# Fitting an antibody to a DUF7716 domain protein

How can an antibody grip a surface where many acidic side chains lie among arginines and aromatic rings? Charged groups need partners when they leave water, while rings need surfaces that match their shape. This is the problem posed by a site on a DUF7716 domain-containing protein from Burkholderiales.

Target: MKTYRSVQDLLDELDSLDWDSALFVDHRAWMADPWHAEILLLEGDDELEDVAPGTHLPKIAKSRNMRQLFDMQTFRGIVEFERRRNSTASLADIVFAVNYYREMDDFYDPQD

Starting antibody Fv: VH: QVQLQESGPGLVAPSQSLSITCTVSGFSLTSYVVNWVRQPPGKGLEWLGMISQKGTTKYNSALKSRLSISKDNSKSQVFLKMNSLHTDDTARYYCARIQGNSFLYWGQGTTLTVSS VL: DIVLTQSPASLSASVGETVTITCRASGNIKYLLAWYQQKQGKSPQLLVYYAKFLQDGVPSRFSGSGSGTQYSLKINSLQPEDFGSYYCQHISKYPFTFGGGTKLEIK

Modelled complex:
């Protein structure tokens, strides 16, 4: 288990994170300030399968009022696609691409 | 320089077990996912499974009961084991490293022949 | 499992021609498709990732396109070194399946 205090801190470690991990946030905190919302990383079956009774939500995420943002495969894909599409992508461009994917369930591709 | 190299027994009888080793250099197994792919002679590519940085494994569902993938991070080695071999398991076996959404780095492959 | 249906299975063409190979997925794979070239006796080599981005060092006569369930690889002005086999692959979910392949032969 690991916590990040910002999206930038998460992005700095992204390449070293486990492929079968998932990210959790308080959705209201994320919508209000995605730049500084706390992000919870859970890795492996021990953390991800220790769920609250009657739910699919990990106990530690529930106790923090968090819900899954993305699995790691999806989150890495969003970041990589945006950086390849826009070689000068800023943190703001990454946050936009993340929120676009949450709304549209697909990558942001304005030329598609 | 990123490199992967497969080594295996070459020839194995039916019903026996296979063990193939992928030796990597130029990167750490704690930082990258390694995949196994095979190709029967004259046929296409078949994904077999993967092992993540933390050791989580996923397998091709058709072969799951016979496959085991493991690794030794300190030796820079990934292992593919397959039980109950058939002649249909005759193929070239590759290990490959994920980069983004694709397999950018491949080993040369090693040929396994399953024959009596 | 996502099934990738690649067509044609084989193709004969002359140097200088333009060819298109298609890959259809049984479900939405959201650009998570790669194209590989494999020459006889060699390992596969990455050409295109995220459906449309060329890997470094790949000639610009190659291009990838598509979204959702329909994807294509186009090779403009074929060169002698382009003959071989081509495979699509997805990583949208496990298992990471390949298309059946397209063998591109000199006419």
């Amino acid at each position: 288990m690991k916590t990040y205090r910002s999206v930038q801190d998460l992005l700095d470690e992204l390449d070293s994170l486990d492929w079968d991990s998932a990210l959790f946030v308080d959705h209201r905190a994320w919508m209000a300030d995605p730049w500084h919302a706390e992000i919870l990383l859970l890795e492996g079956d021990d953390e991800l399968e220790d769920v609250a009774p009657g739910t699919h939500l990990p106990k530690i995420a529930k106790s923090r009022n968090m819900r899954q943002l993305f699995d790691m495969q999806t989150f890495r894909g969003i970041v990589e696609f945006e950086r390849r599409r826009n070689s000068t992508a800023s943190l703001a461009d990454i946050v936009f691409a993340v929120n676009y994917y949450r709304e549209m369930d697909d990558f942001y591709d304005p030329q598609d | 320089q990123v490199q992967l190299q497969e080594s295996g027994p070459g020839l194995v009888a039916p019903s026996q077990s296979l063990s193939i080793t992928c030796t990597v250099s130029g990167f750490s197994l704690t930082s990258y996912v390694v995949n196994w792919v095979r190709q029967p002679p004259g046929k296409g590519l078949e994904w077999l499974g993967m092992i993540s940085q933390k050791g989580t494994t996923k397998y091709n569902s058709a072969l799951k009961s016979r496959l085991s993938i493991s690794k030794d991070n300190s030796k820079s080695q990934v292992f593919l084991k397959m039980n109950s071999l058939h002649t249909d398991d005759t193929a070239r076996y590759y290990c490959a490293r994920i980069q983004g959404n694709s397999f950018l780095y491949w080993g040369q492959g090693t040929t396994l022949t399953v024959s009596s | 499992d996502i099934v990738l249906t690649q067509s044609p299975a084989s193709l004969s063409a002359s140097v200088g021609e333009t060819v298109t190979i298609t890959c259809r997925a049984s479900g939405n794979i959201k650009y998570l498709l790669a194209w590989y070239q494999q020459k006889q006796g060699k390992s596969p080599q990455l050409l295109v990732y995220y459906a449309k981005f060329l890997q470094d060092g790949v000639p610009s006569r190659f291009s990838g396109s598509g979204s959702g369930t329909q994807y294509s690889l186009k090779i403009n002005s074929l060169q002698p070194e382009d003959f071989g086999s081509y495979y699509c692959q997805h990583i949208s979910k496990y298992p990471f399946t390949f298309g059946g392949g397209t063998k591109l032969e000199i006419k």

All structures and changes in binding here come from computation, not experiment. Antibody residues are labelled VH or VL and numbered sequentially along each chain. Each trial mutates the parent sequence, meaning the best design so far, and is compared with it.

## 1. VL Y49R

What happens when this framework tyrosine becomes arginine?

Result: The mutation is predicted to weaken binding and is dropped. The tyrosine lies against target R84 and hydrogen-bonds to it. Arginine forms a salt bridge with target E80 instead, but brings a positive charge close to R84. That repulsion and the lost tyrosine contacts probably outweigh the new ion pair.

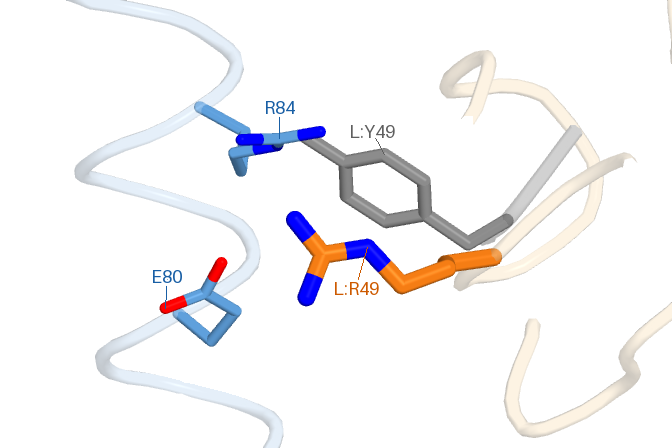
VL Y49R near target E80 and R84, with the old side chain gray, the new one orange and the target's residues blue. These views use one predicted model apiece and draw its polar contacts as dashes; the description keeps to bonds found in a majority of the models.

## 2. VL L54T

Does it matter whether this CDR-L2 residue is leucine or threonine?

Result: The two are about level in the prediction, and leucine stays. Both hydrogen-bond to target R84 through their backbone, which probably explains why the side chain matters so little.

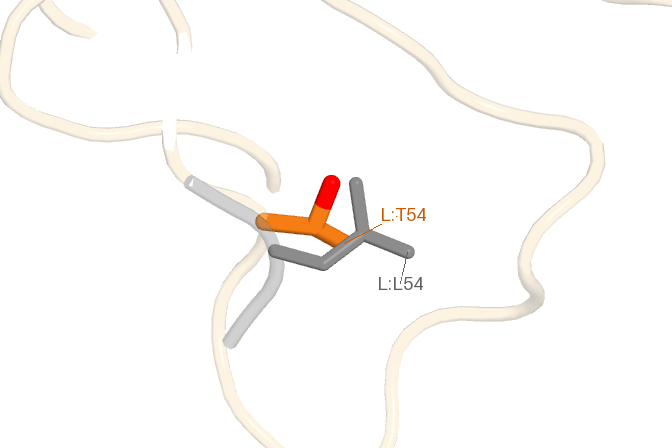
VL L54T, with no target residue near enough to be drawn.

## 3. VL K30I, F53D and I91M

How does the antibody respond to a mutation in each VL CDR?

Result: The variant comes out far behind in the prediction and is discarded. Its placement on the target is uncertain, so only the parent's contacts can guide us. VL K30 forms a salt bridge with target D105, VL F53 rests against target F81, R84 and R85, and VL I91 grazes target W19. Removing a positive charge and a ring could both be costly, but their effects cannot be separated.

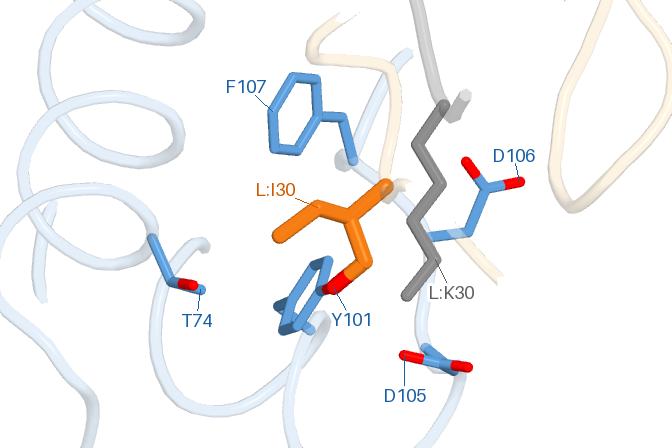
VL K30I with target T74, Y101, D105, D106 and F107.

## 4. VH V33M and S52H, VL K30F

What do larger side chains in CDR-H1 and CDR-H2 do alongside a phenylalanine in CDR-L1?

Result: This combination is inferior by the score, has no reliable binding geometry and is set aside. In the parent, VH V33 touches target W19 and VH S52 hydrogen-bonds to target D18. Larger residues may crowd that loop, while phenylalanine cannot replace the salt bridge from VL K30 to target D105.

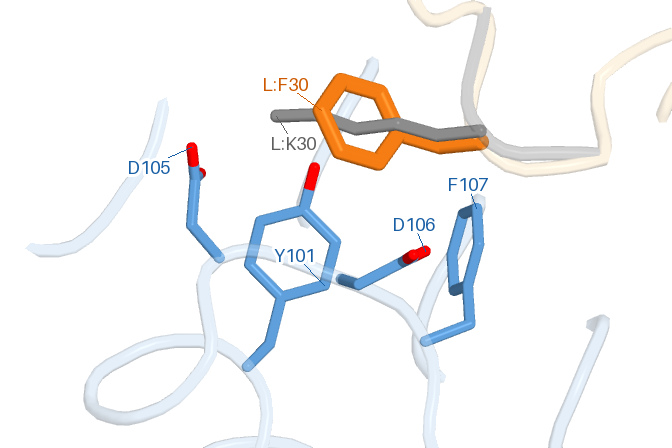
VL K30F, laid onto the parent's pose, with target Y101, D105, D106 and F107.

## 5. VL F53M

What follows from exchanging this CDR-L2 phenylalanine for methionine?

Result: The mutation is predicted to destabilize the complex greatly, so phenylalanine stays. The model cannot place the variant with confidence. Methionine is hydrophobic, but lacks the flat face that the parent offers to target F81, R84 and R85. Aromatic rings can associate with both other rings and arginine's guanidinium group, which may be what is missing.

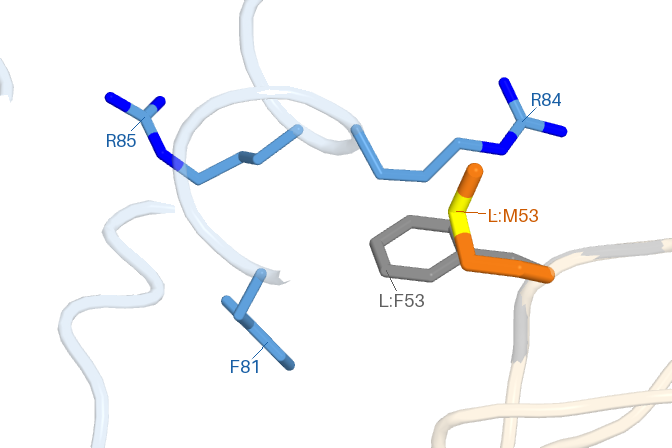
VL F53M, superimposed on the parent's pose, beside target F81, R84 and R85.

## 6. VH Q53F, VL K30N and Y31V

What is the joint effect of these CDR-H2 and CDR-L1 mutations?

Result: Predicted binding weakens sharply, the pose becomes uncertain, and the parent is kept. VH Q53 hydrogen-bonds to the backbone of target L17 and W19, which a phenylalanine side chain cannot do. VL Y31 touches target F81 and F107 and hydrogen-bonds to D109 and D112, whereas valine has neither ring nor hydroxyl. VL position 30 also loses its charge. Any of these could contribute.

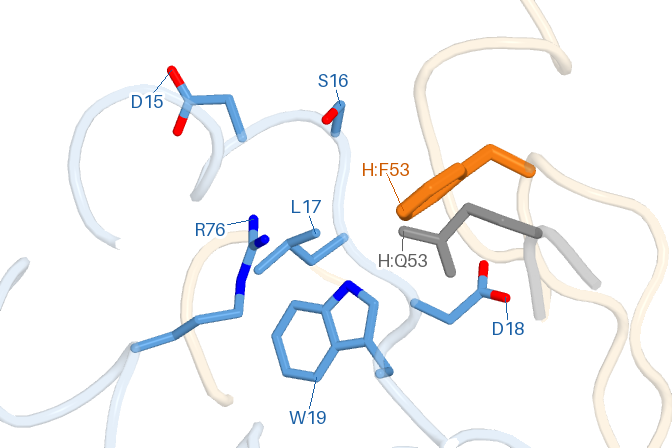
VH Q53F with target D15, S16, L17, D18, W19 and R76.

## 7. VL F53Q

How does glutamine compare with phenylalanine at this position?

Result: Glutamine is far inferior by the score and is not adopted. Its amide could in principle hydrogen-bond to target R84 or R85, but no dependable pose emerges. A polar chain appears to be a poor substitute for a ring against those arginines and target F81.

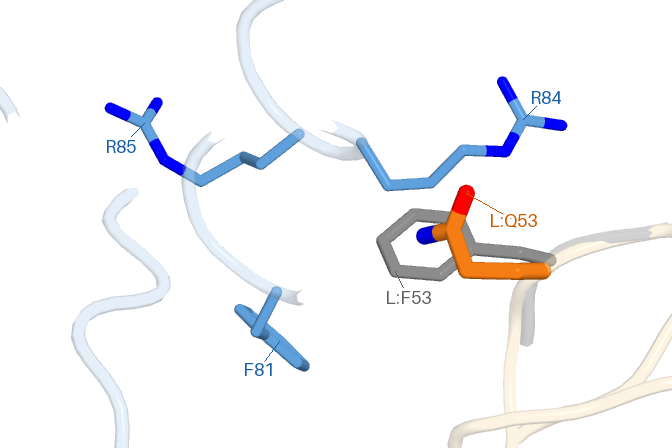
VL F53Q, overlaid on the parent's pose, near target F81, R84 and R85.

## 8. VL F53I

And how does isoleucine compare?

Result: This variant is predicted to bind much more weakly and is dropped, again without a trustworthy pose. Neither flexible methionine nor branched isoleucine replaces phenylalanine, so the patch at target F81, R84 and R85 seems to need an aromatic face rather than hydrophobicity alone.

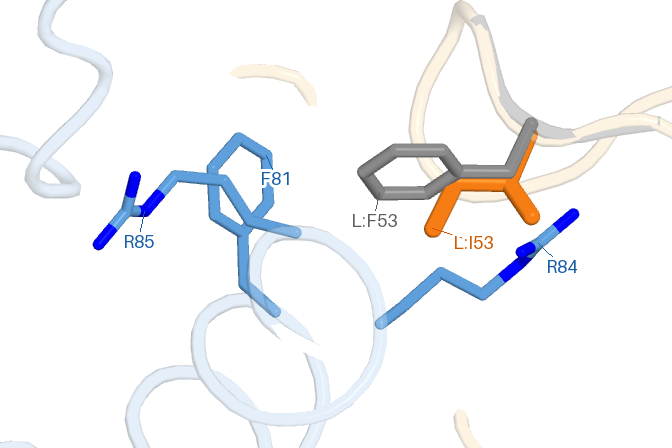
VL F53I, placed on the parent's pose, with target F81, R84 and R85.

## 9. VL L32F

What does phenylalanine do in place of this CDR-L1 leucine?

Result: It is predicted to strengthen binding, and the variant becomes the parent sequence. Both residues contact target F107, but the broader ring may fit it better. Elsewhere, the backbones of VH Q53 and VL I91 gain hydrogen bonds to target D18 and Q73 respectively, while VL K30 loses touch with target D106. Some of the benefit may therefore be indirect.

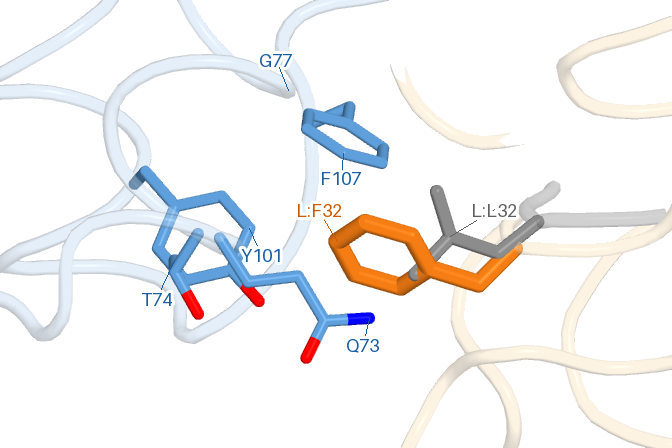
VL L32F among target Q73, T74, G77, Y101 and F107.

## 10. VH I98M

How does replacing isoleucine with methionine in CDR-H3 affect the complex?

Result: Methionine comes out ahead in the prediction and is carried forward. Like isoleucine, it lies against target W19, and a hydrogen bond appears between nearby VH N101 and target Q73. The unbranched chain may let the loop settle more favorably, though the unchanged W19 contact does not itself explain the gain.

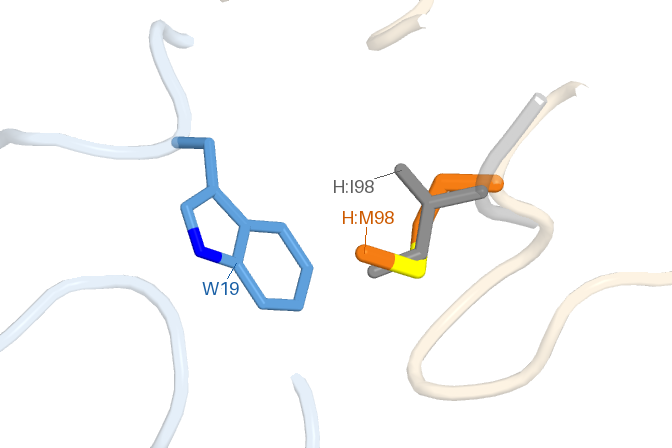
VH I98M beside target W19.

## 11. VH K58R

Does exchanging lysine for arginine in CDR-H2 make a difference?

Result: Predicted binding is essentially unchanged, so lysine remains. Arginine keeps the salt bridge to target D20 and adds another to D45. However, hydrogen bonds around target W19 rearrange, and VH N101 loses its bond to target Q73. The gains and losses may cancel.

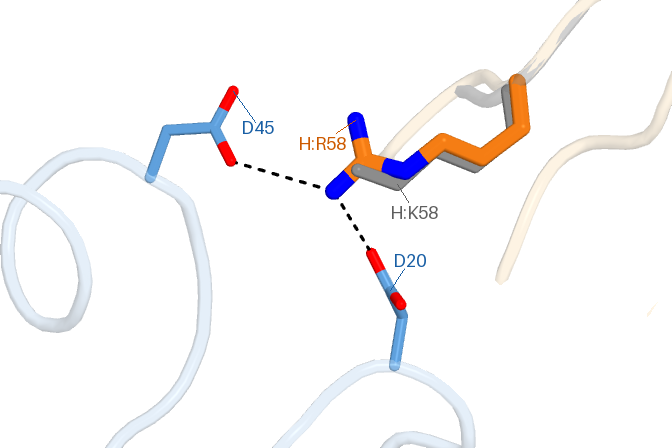
VH K58R with target D20 and D45.

## 12. VH S52T, VL K52T and F53N

What happens with small polar replacements in CDR-H2 and CDR-L2?

Result: The variant falls far behind in the prediction and is discarded. VH T52 preserves the hydrogen bond to target D18. VL T52, however, gives up the salt bridge to target D109 and merely brushes F81, while VL N53 retains target R84 but loses F81 and R85. The earlier single mutations make the missing ring a likely contributor, though its share is unknown.

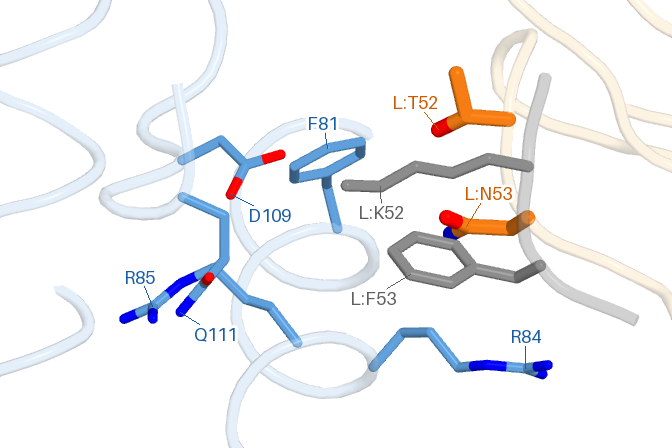
VL F53N and K52T with target F81, R84, R85, D109 and Q111.

## 13. VL I91N

What is the effect of asparagine at this CDR-L3 position?

Result: A large destabilization of the complex is predicted, and isoleucine stays. In the current parent, it touches target W19 and hydrogen-bonds through its backbone to target Q73. Asparagine sustains neither contact, and VH N101 also loses its bond to Q73. The nonpolar side chain probably helps position the polar groups around it.

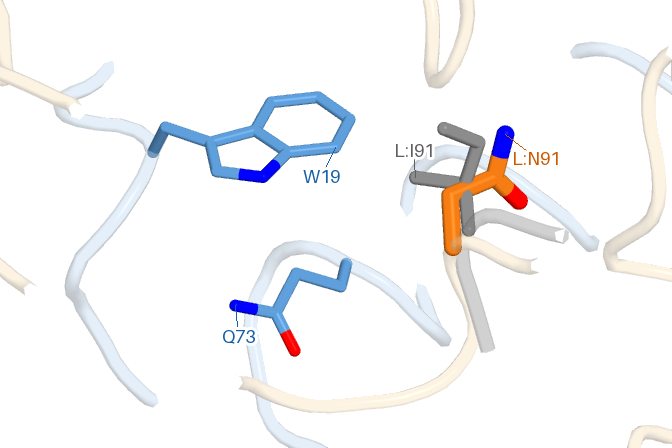
VL I91N near target W19 and Q73.

## 14. VH S31L, S52Y and N101T

How does a mutation in each VH CDR play out?

Result: The combination is much inferior by the score and is not kept. Its pose is unresolved. In the parent, VH S31 only skims target D15, VH S52 hydrogen-bonds to target D18, and VH N101 touches target W19 and hydrogen-bonds to Q73. Tyrosine may be too bulky and threonine too short to preserve those bonds, but neither is tested alone.

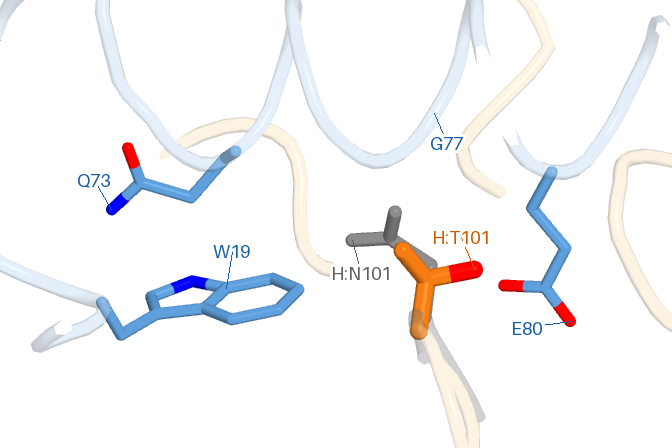
VH N101T with target W19, Q73, G77 and E80.

## 15. VH G100N, VL K30N and Y50P

What comes of asparagines in CDR-H3 and CDR-L1 with a proline in CDR-L2?

Result: The antibody is predicted to bind far more weakly, with no well-defined placement, and the parent stands. VH G100 has only marginal contacts. VL Y50, by contrast, covers target G77, E80 and F81 and hydrogen-bonds to E80. Proline removes its aromatic ring and hydroxyl and constrains the backbone, while VL K30N removes the charge facing target D105. These VL mutations are plausible causes.

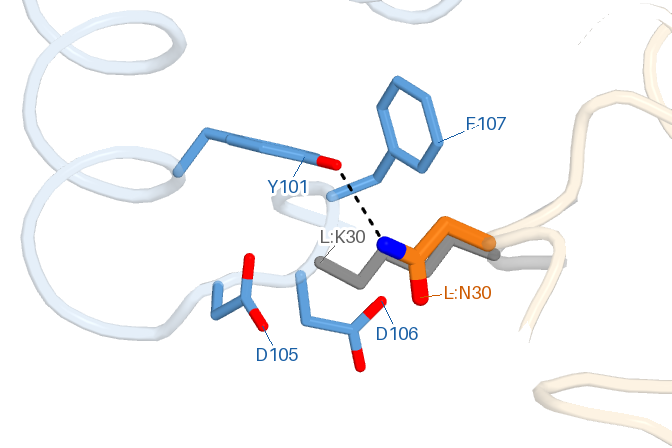
VL K30N with target Y101, D105, D106 and F107.

## 16. VH G100N and L104A, VL Y94P

What if VH G100N is instead combined with an alanine in CDR-H3 and a proline in CDR-L3?

Result: This variant is predicted to bind more tightly, and all three mutations enter the parent sequence. VH N100 only grazes target E80, and VH position 104 has no lasting target contact before or after. At VL position 94, tyrosine's hydrogen bond to target W19 gives way to proline resting against it. VH K58 also gains contact with W19 as VH M98 and N101 lose theirs, and VH T56 gains a hydrogen bond to target D20. Repacking around the tryptophan may help, but no single mutation can be credited.

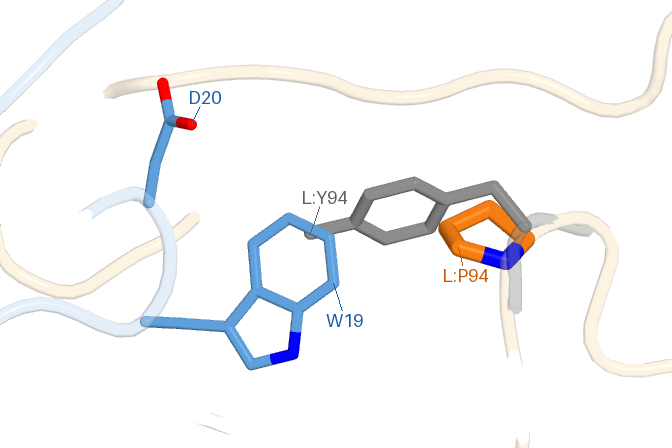
VL Y94P beside target W19 and D20.

## 17. VH N101I

What happens when this CDR-H3 asparagine becomes isoleucine?

Result: The mutation is predicted to weaken binding greatly, so asparagine is retained. It hydrogen-bonds to both the side chain and the backbone of target Q73. Isoleucine still touches Q73 but cannot supply those bonds, and a new one from the VL S92 backbone apparently does not compensate.

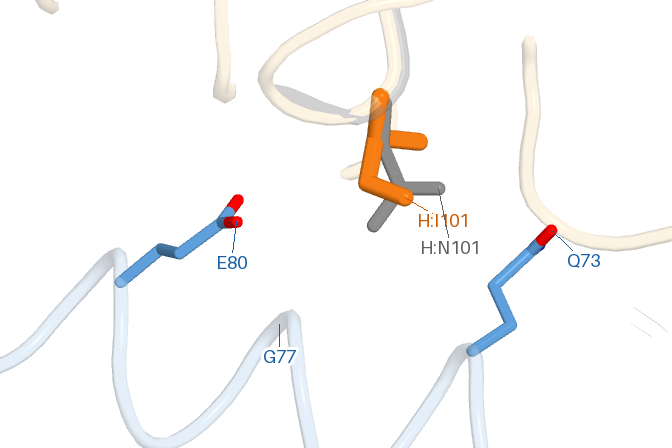
VH N101I with target Q73, G77 and E80.

## What this target wants

The best design is the variant from trial 16, carrying VH I98M, G100N and L104A with VL L32F and Y94P. It comes out far ahead of the starting antibody in the prediction, with a confidently modelled interface.

Final sequence: VH: QVQLQESGPGLVAPSQSLSITCTVSGFSLTSYVVNWVRQPPGKGLEWLGMISQKGTTKYNSALKSRLSISKDNSKSQVFLKMNSLHTDDTARYYCARMQNNSFAYWGQGTTLTVSS VL: DIVLTQSPASLSASVGETVTITCRASGNIKYFLAWYQQKQGKSPQLLVYYAKFLQDGVPSRFSGSGSGTQYSLKINSLQPEDFGSYYCQHISKPPFTFGGGTKLEIK

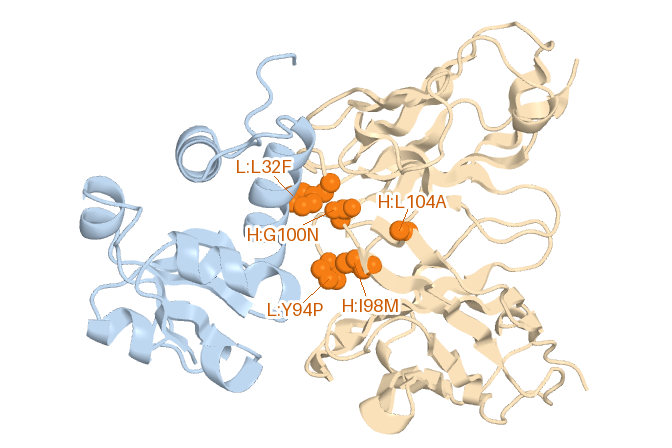
The final complex, with the target pale blue, the antibody pale orange and side chains that differ from the start as orange spheres.

The predictions favor aromatic side chains along the target's helix and the loop at F107: VL F53 against F81, R84 and R85, VL Y49 against R84, and VL F32 against F107. Around target Q73, they favor a hydrogen-bonding amide at VH N101 and a nonpolar side chain at VL I91, whose backbone also bonds to Q73. Methionine is preferred to isoleucine at VH position 98, although its direct contact does not persist.

Other positions carry the modelled interface without having been tested singly. VH V33 and M50 and VL P94 and F96 give target W19 nonpolar company. VH S52, Q53, K54 and T56 hydrogen-bond along the target loop from L17 to D20. VL Y31 and Y50 offer hydroxyls to target carboxylates, while VH K54, VL K30 and VL K52 pair with target E43, D105 and D109 respectively.

The predictions argue against losing the ring at VL position 53, placing arginine at VL position 49 beside target R84, or swapping polar and nonpolar character at VH position 101 or VL position 91. Even on this acidic surface, they do not reward a new salt bridge that comes at the expense of existing contacts.